Interviewer: What is the target, and where does the binder sit?

Designer: It is a glycerophosphoryl diester phosphodiesterase from Agarivorans, possibly just one domain. The binder, a nanobody, sits on a site made mostly of loops. All structures and binding effects here are computed, not measured.

Interviewer: The target sequence is: MAIIVGHRGAAGSAPENTLAGLDRAAELGLSWVEFDTFLASDHQAIVFHDENLDRCTHSSGKVAEHSLDQLLSIDAGVKFAPEFIGQQIPSLRQYLIHAKQLGLKLNLELKYHQQPRQQLAEAVLEEIEHCNFPLSDLLISSFDHQILLFLHKHAKQLELAQLYEAPPENWRQQLADIDAVACHCNYQKLSVAQAKQIKLAGYRLSTYTVNEPTEITALLPWLDMVISDFPERFL

The starting nanobody is: EVQLQASGGGLVQAGGSLRLSCAASRSILNIVNSGWYRQAPGKQRELVASIAYYGATYYPDSVKGRFAISRDNAENTVYLQMNSLKPEDTAVYYCNTVDVDYDEFWGQGTQVTVSS

Folding the sequences together gives this model.
Amino acid sequence: MAIIVGHRGAAGSAPENTLAGLDRAAELGLSWVEFDTFLASDHQAIVFHDENLDRCTHSSGKVAEHSLDQLLSIDAGVKFAPEFIGQQIPSLRQYLIHAKQLGLKLNLELKYHQQPRQQLAEAVLEEIEHCNFPLSDLLISSFDHQILLFLHKHAKQLELAQLYEAPPENWRQQLADIDAVACHCNYQKLSVAQAKQIKLAGYRLSTYTVNEPTEITALLPWLDMVISDFPERFL
Amino acid sequence: EVQLQASGGGLVQAGGSLRLSCAASRSILNIVNSGWYRQAPGKQRELVASIAYYGATYYPDSVKGRFAISRDNAENTVYLQMNSLKPEDTAVYYCNTVDVDYDEFWGQGTQVTVSS
Repeated sequence: MAIIVGHRGAAGSAPENTLAGLDRAAELGLSWVEFDTFLASDHQAIVFHDENLDRCTHSSGKVAEHSLDQLLSIDAGVKFAPEFIGQQIPSLRQYLIHAKQLGLKLNLELKYHQQPRQQLAEAVLEEIEHCNFPLSDLLISSFDHQILLFLHKHAKQLELAQLYEAPPENWRQQLADIDAVACHCNYQKLSVAQAKQIKLAGYRLSTYTVNEPTEITALLPWLDMVISDFPERFL
Repeated sequence: EVQLQASGGGLVQAGGSLRLSCAASRSILNIVNSGWYRQAPGKQRELVASIAYYGATYYPDSVKGRFAISRDNAENTVYLQMNSLKPEDTAVYYCNTVDVDYDEFWGQGTQVTVSS
């Protein structure tokens, strides 16, 4: 049975990438949450998906042009629903501490967003170490292969997953290069034949973002994880 | 292209009731929130009810206890039951629905007029 993972927390029922999303995931009985992180202007890690503030907040402009303190003051819940007024953009530190208190396991996605790869990776590693977050409860993923290569070289105890849209022709070499444990693909761009090949090669396979269970019926026997905005639809 | 159609407005006596409907032309997938707003002449549009995907509802104090929002997913319709209507409730009423990507779908307004 595939594990159901809450996308950006539980984005269908709480604002994405907020502490409320972690609370909602725990209330739903989930064991795993996926979320996004990258750097503020002062190179402190924050939890947010987009390059710009505009979609999820009433603020505007590039996230990376704001300091951590400025970002922590921005409400990321009010645009979702009035009950979430006061749900601010979290720092990575706040997010890790809260997830640990809830006993949640995390798929941490590193968002490249054209930031310096080494600084991004190091900031995230520093917060993981500071929080003493259990490495057995952590899977680090990225679309950016170079960030994953850096992590593999400098933090070999971490479990890594390569994110793809569609698996590229050289997926075997890329996964081997980082000693990946998993491959994460867009379910709409992953064939059953490709899923079988990835599993036969010995990797875990996850898909995103699946919001209707019937859309992955054929893939499901080959999946270890399903990442959803509406995880309750799979339970 | 999804279109929302608001209906059920009209003229009603103070103390009366109306039920507004907001029908979508087809299913909107992955809804996170739906709401009703109103705008009286010379005033800003204000939220009067919302319903989250998970069922939580919100009402401002001005209508709490008198208005009730509900959603019928089989009919792709959001309703606003308005009871104990007052002249102050006179406004054009608008509905919206928001999906998980924060795409907004708005209905055209329906006039509610409450006579004293």

Designer: Numbering runs sequentially along each chain, without an antibody scheme. Substitutions are always in the nanobody, and the residues they contact are the target's.

Interviewer: The first trial is V100S, in CDR3, where valine rests against target A11 and D229. How is predicted binding affected?

Designer: Very negatively. No reliable pose emerges. Serine is smaller and polar, so the spot probably needs valine's nonpolar bulk.

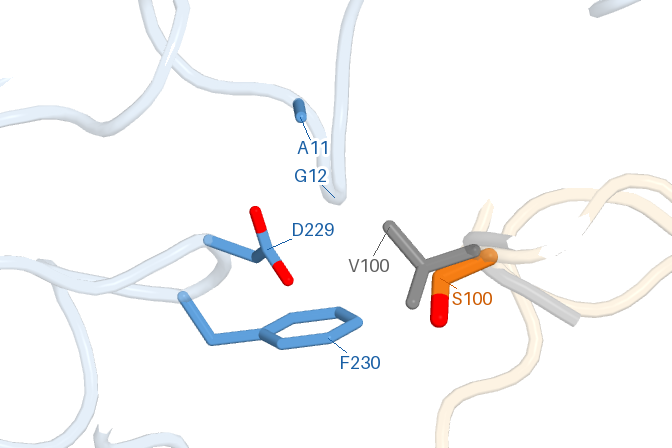
V100S beside target A11 and D229, with the old side chain gray, the new orange and the target blue. Here and below, any dashes link polar atoms that lie close in one sampled model; a bond that most other predictions lack is treated as absent in the text.

Interviewer: N30 in CDR1 meets N211 and F230 and hydrogen-bonds to R233, while Y54 in CDR2 meets S13 and L28. Does N30F/Y54F disrupt predicted association?

Designer: Yes, severely. F30 loses the hydrogen bond, while F54 adds contacts with R24 and E232. Both positions give up polar groups, but their effects can't be separated.

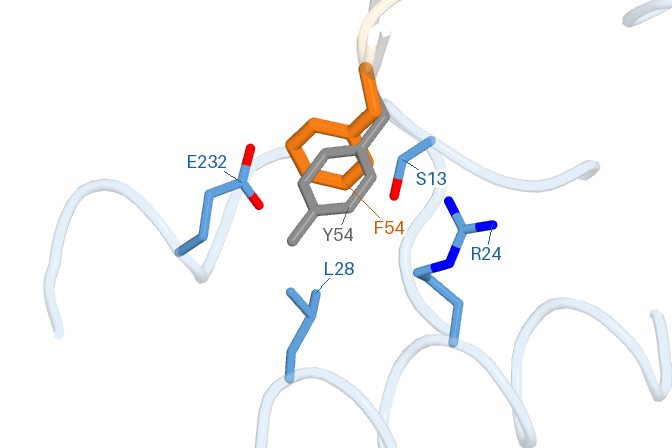
Y54F near target S13, R24, L28 and E232.

Interviewer: L29 has no steady partner, I31 grazes G12 and F230, and A52 grazes E83. Does L29S/I31V/A52L retain less predicted affinity than the best design so far?

Designer: No, it holds more, and all three carry forward. S29 and V31 make little contact, but L52 lies against E83 and F84, and binder N33, L47 and S50 gain contacts at A81 or P82. Leucine may fill a gap, though this trial doesn't isolate it.

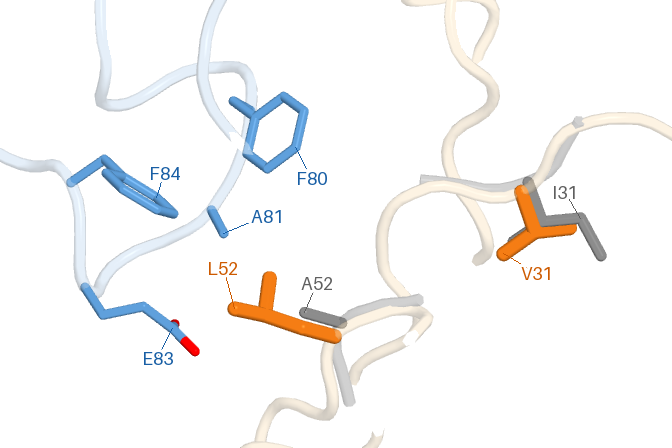
A52L and I31V, with target F80, A81, E83 and F84.

Interviewer: In CDR2, Y53 meets F230 and hydrogen-bonds to R233, Y54 meets S13 and R24, and Y58 meets P82 and E83. What does Y53L/Y54G/Y58F do to modelled binding?

Designer: It weakens it greatly. The pose changes: L53 and G54 have no steady partners, and F58 lands on target A26 and L102. Together, the tyrosines probably hold the original orientation.

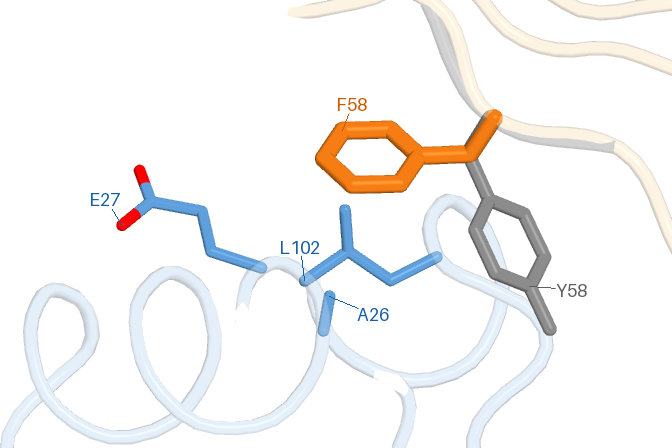
Y58F near target A26 and L102, with the old binder laid onto the new pose.

Interviewer: N33 lies against A81, and D101 brushes R55. Is N33D/D101P expected to disrupt association?

Designer: Yes, badly, leaving no dependable pose. A charge beside A81 or a proline constraining CDR3 could be responsible.

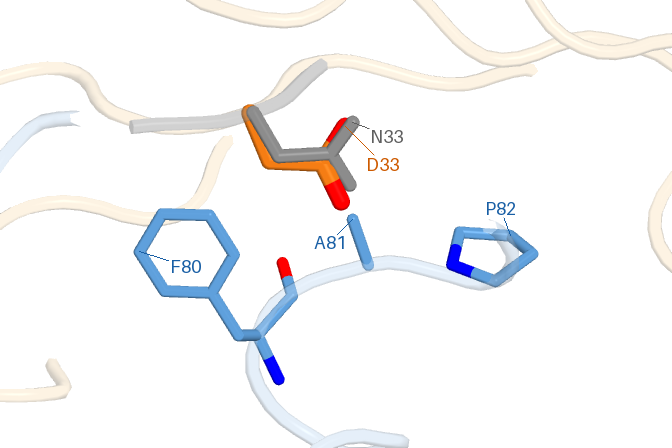
N33D near target F80, A81 and P82, with the variant laid onto the earlier pose.

Interviewer: V32 sits against G12 and F80, Y53 against F230 and R233, and Y58 against P82 and E83. Does V32M/Y53D/Y58T retain less predicted affinity?

Designer: Yes, far less. M32 keeps valine's partners, and T58 hydrogen-bonds to E83 but leaves P82. D53 loses the R233 bond and puts negative charge near E232, so repulsion may contribute.

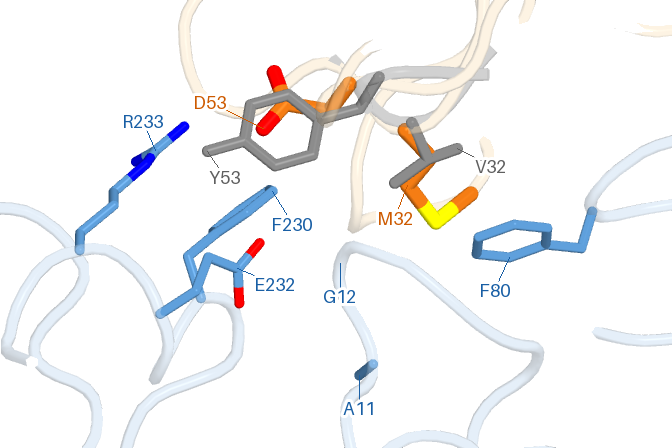
Y53D and V32M, with target G12, F80, F230, E232 and R233.

Interviewer: A56 only skims E83, and V98 only skims K79. How does A56P/V98F affect predicted binding?

Designer: Positively, so both stay. F98 reaches F80, and binder Y54 gains a hydrogen bond to the S13 backbone, although N33 and S50 lose contacts. P56 still just skims E83. Covering F80's ring may help, as may a stiffer CDR2.

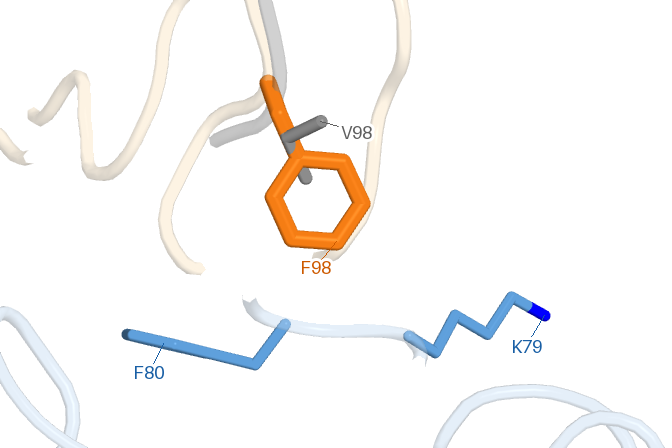
V98F near target K79 and F80.

Interviewer: N30 meets N211, F230 and R233, while L52 now nestles among F80, A81, E83 and F84. Does N30M/L52Y disrupt modelled association?

Designer: Yes, strongly. M30 makes only glancing contact, and Y52 keeps just A81. Binder S29 gains hydrogen bonds to E212 and R233, but Y54, Y58 and F98 lose contacts. Tyrosine may be too bulky at 52, though N30M could also matter.

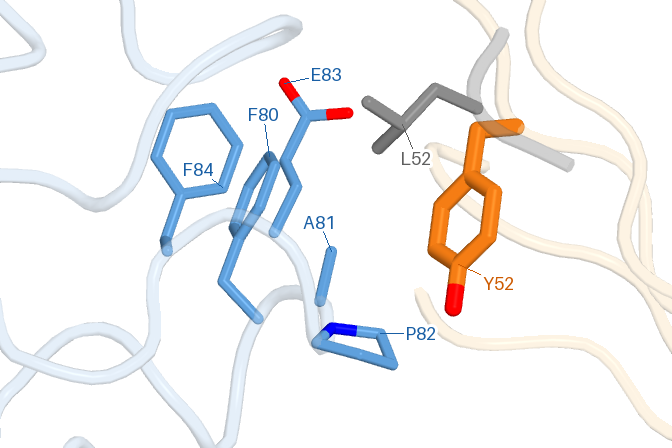
L52Y beside target F80 through F84.

Interviewer: L52A alone takes that same leucine back to alanine. Does it retain less predicted affinity than the best design so far?

Designer: Yes, much less. A52 has no steady contact, and Y54 loses its bond to S13. This isolates leucine's value: it apparently fills the space beside F80 and F84 and steadies CDR2.

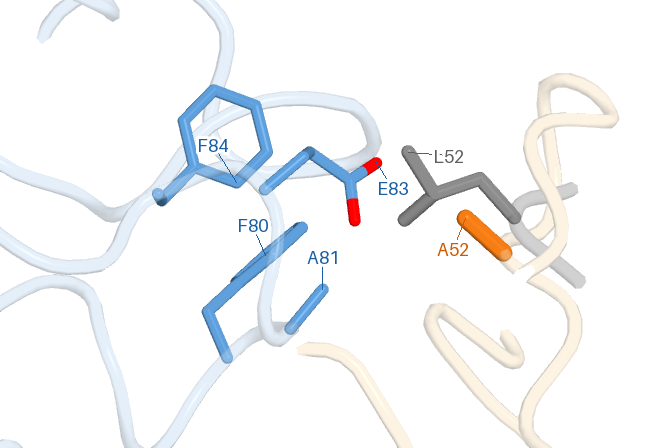
L52A near target F80, A81, E83 and F84.

Interviewer: L52R/Y54F/P56V changes that leucine, the tyrosine contacting S13 and R24, and the proline skimming E83. How is predicted binding affected?

Designer: It falls sharply. R52 forms a salt bridge with E83 and hydrogen-bonds to the S13 backbone, but leaves F80 and A81. F54 loses R24 and its own S13 bond, while V56 still skims E83. The new polar contacts seem not to repay what is lost.

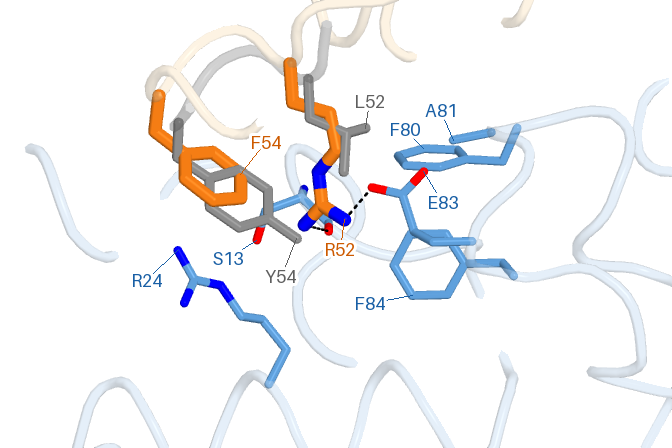
L52R and Y54F, with target S13, R24, F80, E83 and F84.

Interviewer: F98 leans on F80. Would F98M disrupt association in the predictions?

Designer: No, association is promoted, and methionine is kept. It also leans on F80, so the contacts don't explain the gain. A flexible nonpolar chain may fit more easily than a rigid ring.

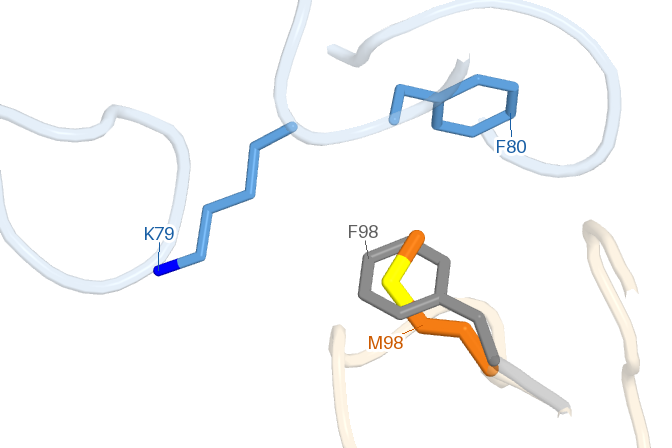
F98M near target K79 and F80.

Interviewer: V31 brushes G12 and F230, and M98 covers F80. Does V31I/M98V, restoring both starting residues, retain less predicted affinity?

Designer: Yes, far less. I31 brushes the same residues, but V98 only grazes K79. Binder L52 also loses F80, although N33 and S50 regain contacts. Valine is probably too short to reach F80.

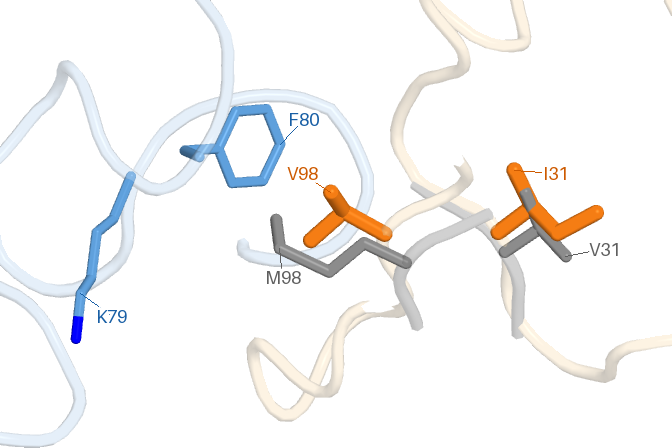
M98V and V31I, with target K79 and F80.

Interviewer: V31 is near G12 and F230, V32 rests on G12 and F80, and Y58 on P82. How does V31M/V32Y/Y58F affect expected binding?

Designer: Very negatively, with no trustworthy pose. Tyrosine at 32 may crowd G12 and F80, but no single substitution can be blamed.

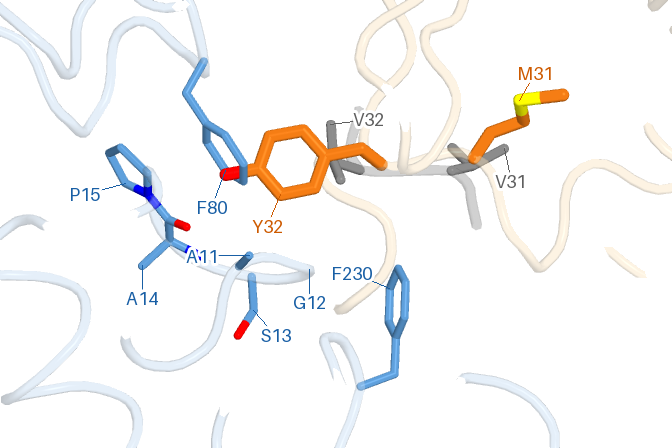
V32Y and V31M near target G12, F80 and F230, with the variant laid onto the earlier pose.

Interviewer: Y54 contacts S13 and R24, D101 brushes R55, and Y102 spans R55, C56, K79 and F80. Does Y54I/D101A/Y102E disrupt predicted association?

Designer: Yes, severely. I54 touches S13 without the hydrogen bond, A101 still brushes R55, and E102 keeps only C56. Despite the positive residues nearby, glutamate forms no salt bridge, and the lost aromatic surface probably matters.

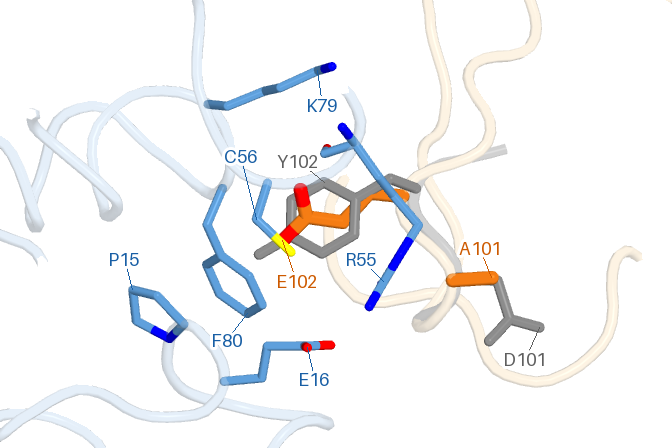
Y102E and D101A, with target R55, C56, K79 and F80.

Interviewer: N30 touches N211 and F230 and hydrogen-bonds to R233. Does N30Y retain less predicted affinity?

Designer: No, it retains about the same, and N30 stays. Y30 keeps N211 and F230, adds E212 and loses the R233 bond. That bond appears dispensable, or the added contact offsets it.

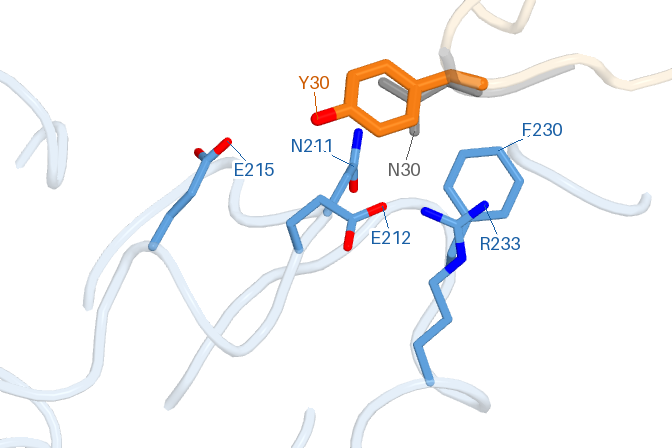
N30Y near target N211, E212, F230 and R233.

Interviewer: Y54A/D101L replaces the tyrosine on S13 and R24 and the aspartate grazing R55. How is modelled binding affected?

Designer: Negatively. A54 loses the backbone bond and only skims S13 and R24, while L101 still grazes R55. Binder Y53 switches its hydrogen bond from E232 to R233. Losing tyrosine is a plausible cause, but removing the charge at 101 could contribute.

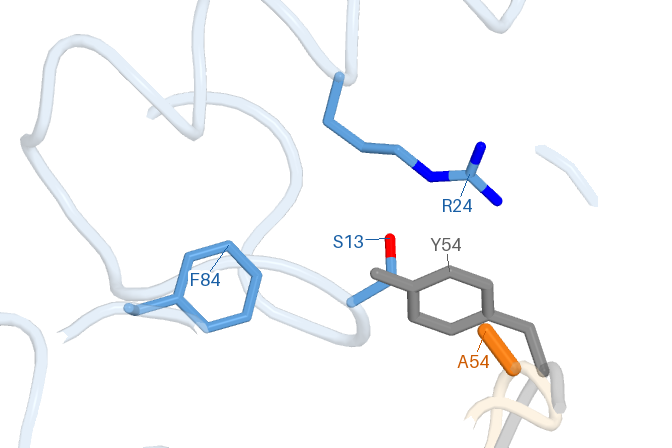
Y54A near target S13, R24 and F84.

Interviewer: V32 fits against G12 and F80. Is V32I predicted to disrupt association?

Designer: No, association is essentially unaffected, and V32 stays. Isoleucine keeps both partners, and Y53 again trades E232 for R233. The extra carbon seems tolerated without adding anything.

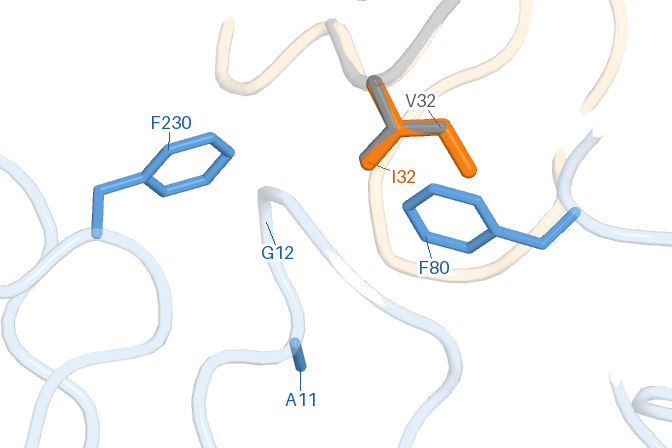
V32I near target A11, G12, F80 and F230.

Interviewer: Which design comes out best overall?

Designer: The one carrying L29S/I31V/A52L/A56P/V98M. It has a confidently modelled interface and is predicted to bind far better than the start.

Its sequence is: EVQLQASGGGLVQAGGSLRLSCAASRSISNVVNSGWYRQAPGKQRELVASILYYGPTYYPDSVKGRFAISRDNAENTVYLQMNSLKPEDTAVYYCNTMDVDYDEFWGQGTQVTVSS

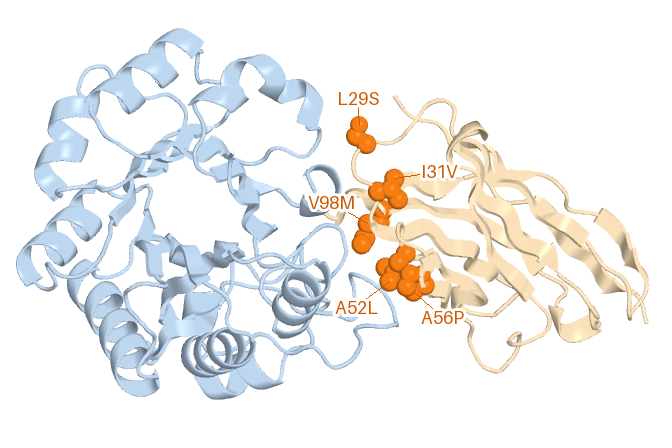
The final complex, target pale blue and binder pale orange, with side chains that differ from the start as orange spheres.

Interviewer: So what does this target want from a binder?

Designer: The predictions favor nonpolar cover for the target loop from F80 to F84. Binder V32, L52, M98 and Y102 surround F80, while L47 and Y58 rest on P82. Single substitutions support leucine over alanine at 52, methionine over phenylalanine at 98, and valine over serine at 100, against A11, D229 and F230. Position 32 accepts valine or isoleucine, and 30 accepts asparagine or tyrosine.

They also favor keeping the binder's tyrosines: Y53 by F230 and E232, Y54 on S13 and R24, Y58 on P82, and Y102 across R55, C56, K79 and F80, though these were only changed in combinations. Avoid shrinking 52 or making 100 small and polar. With less certainty, avoid a short side chain at 98, tyrosine at 32 or 52, negative charge beside target E232, and trading close nonpolar contact for a salt bridge.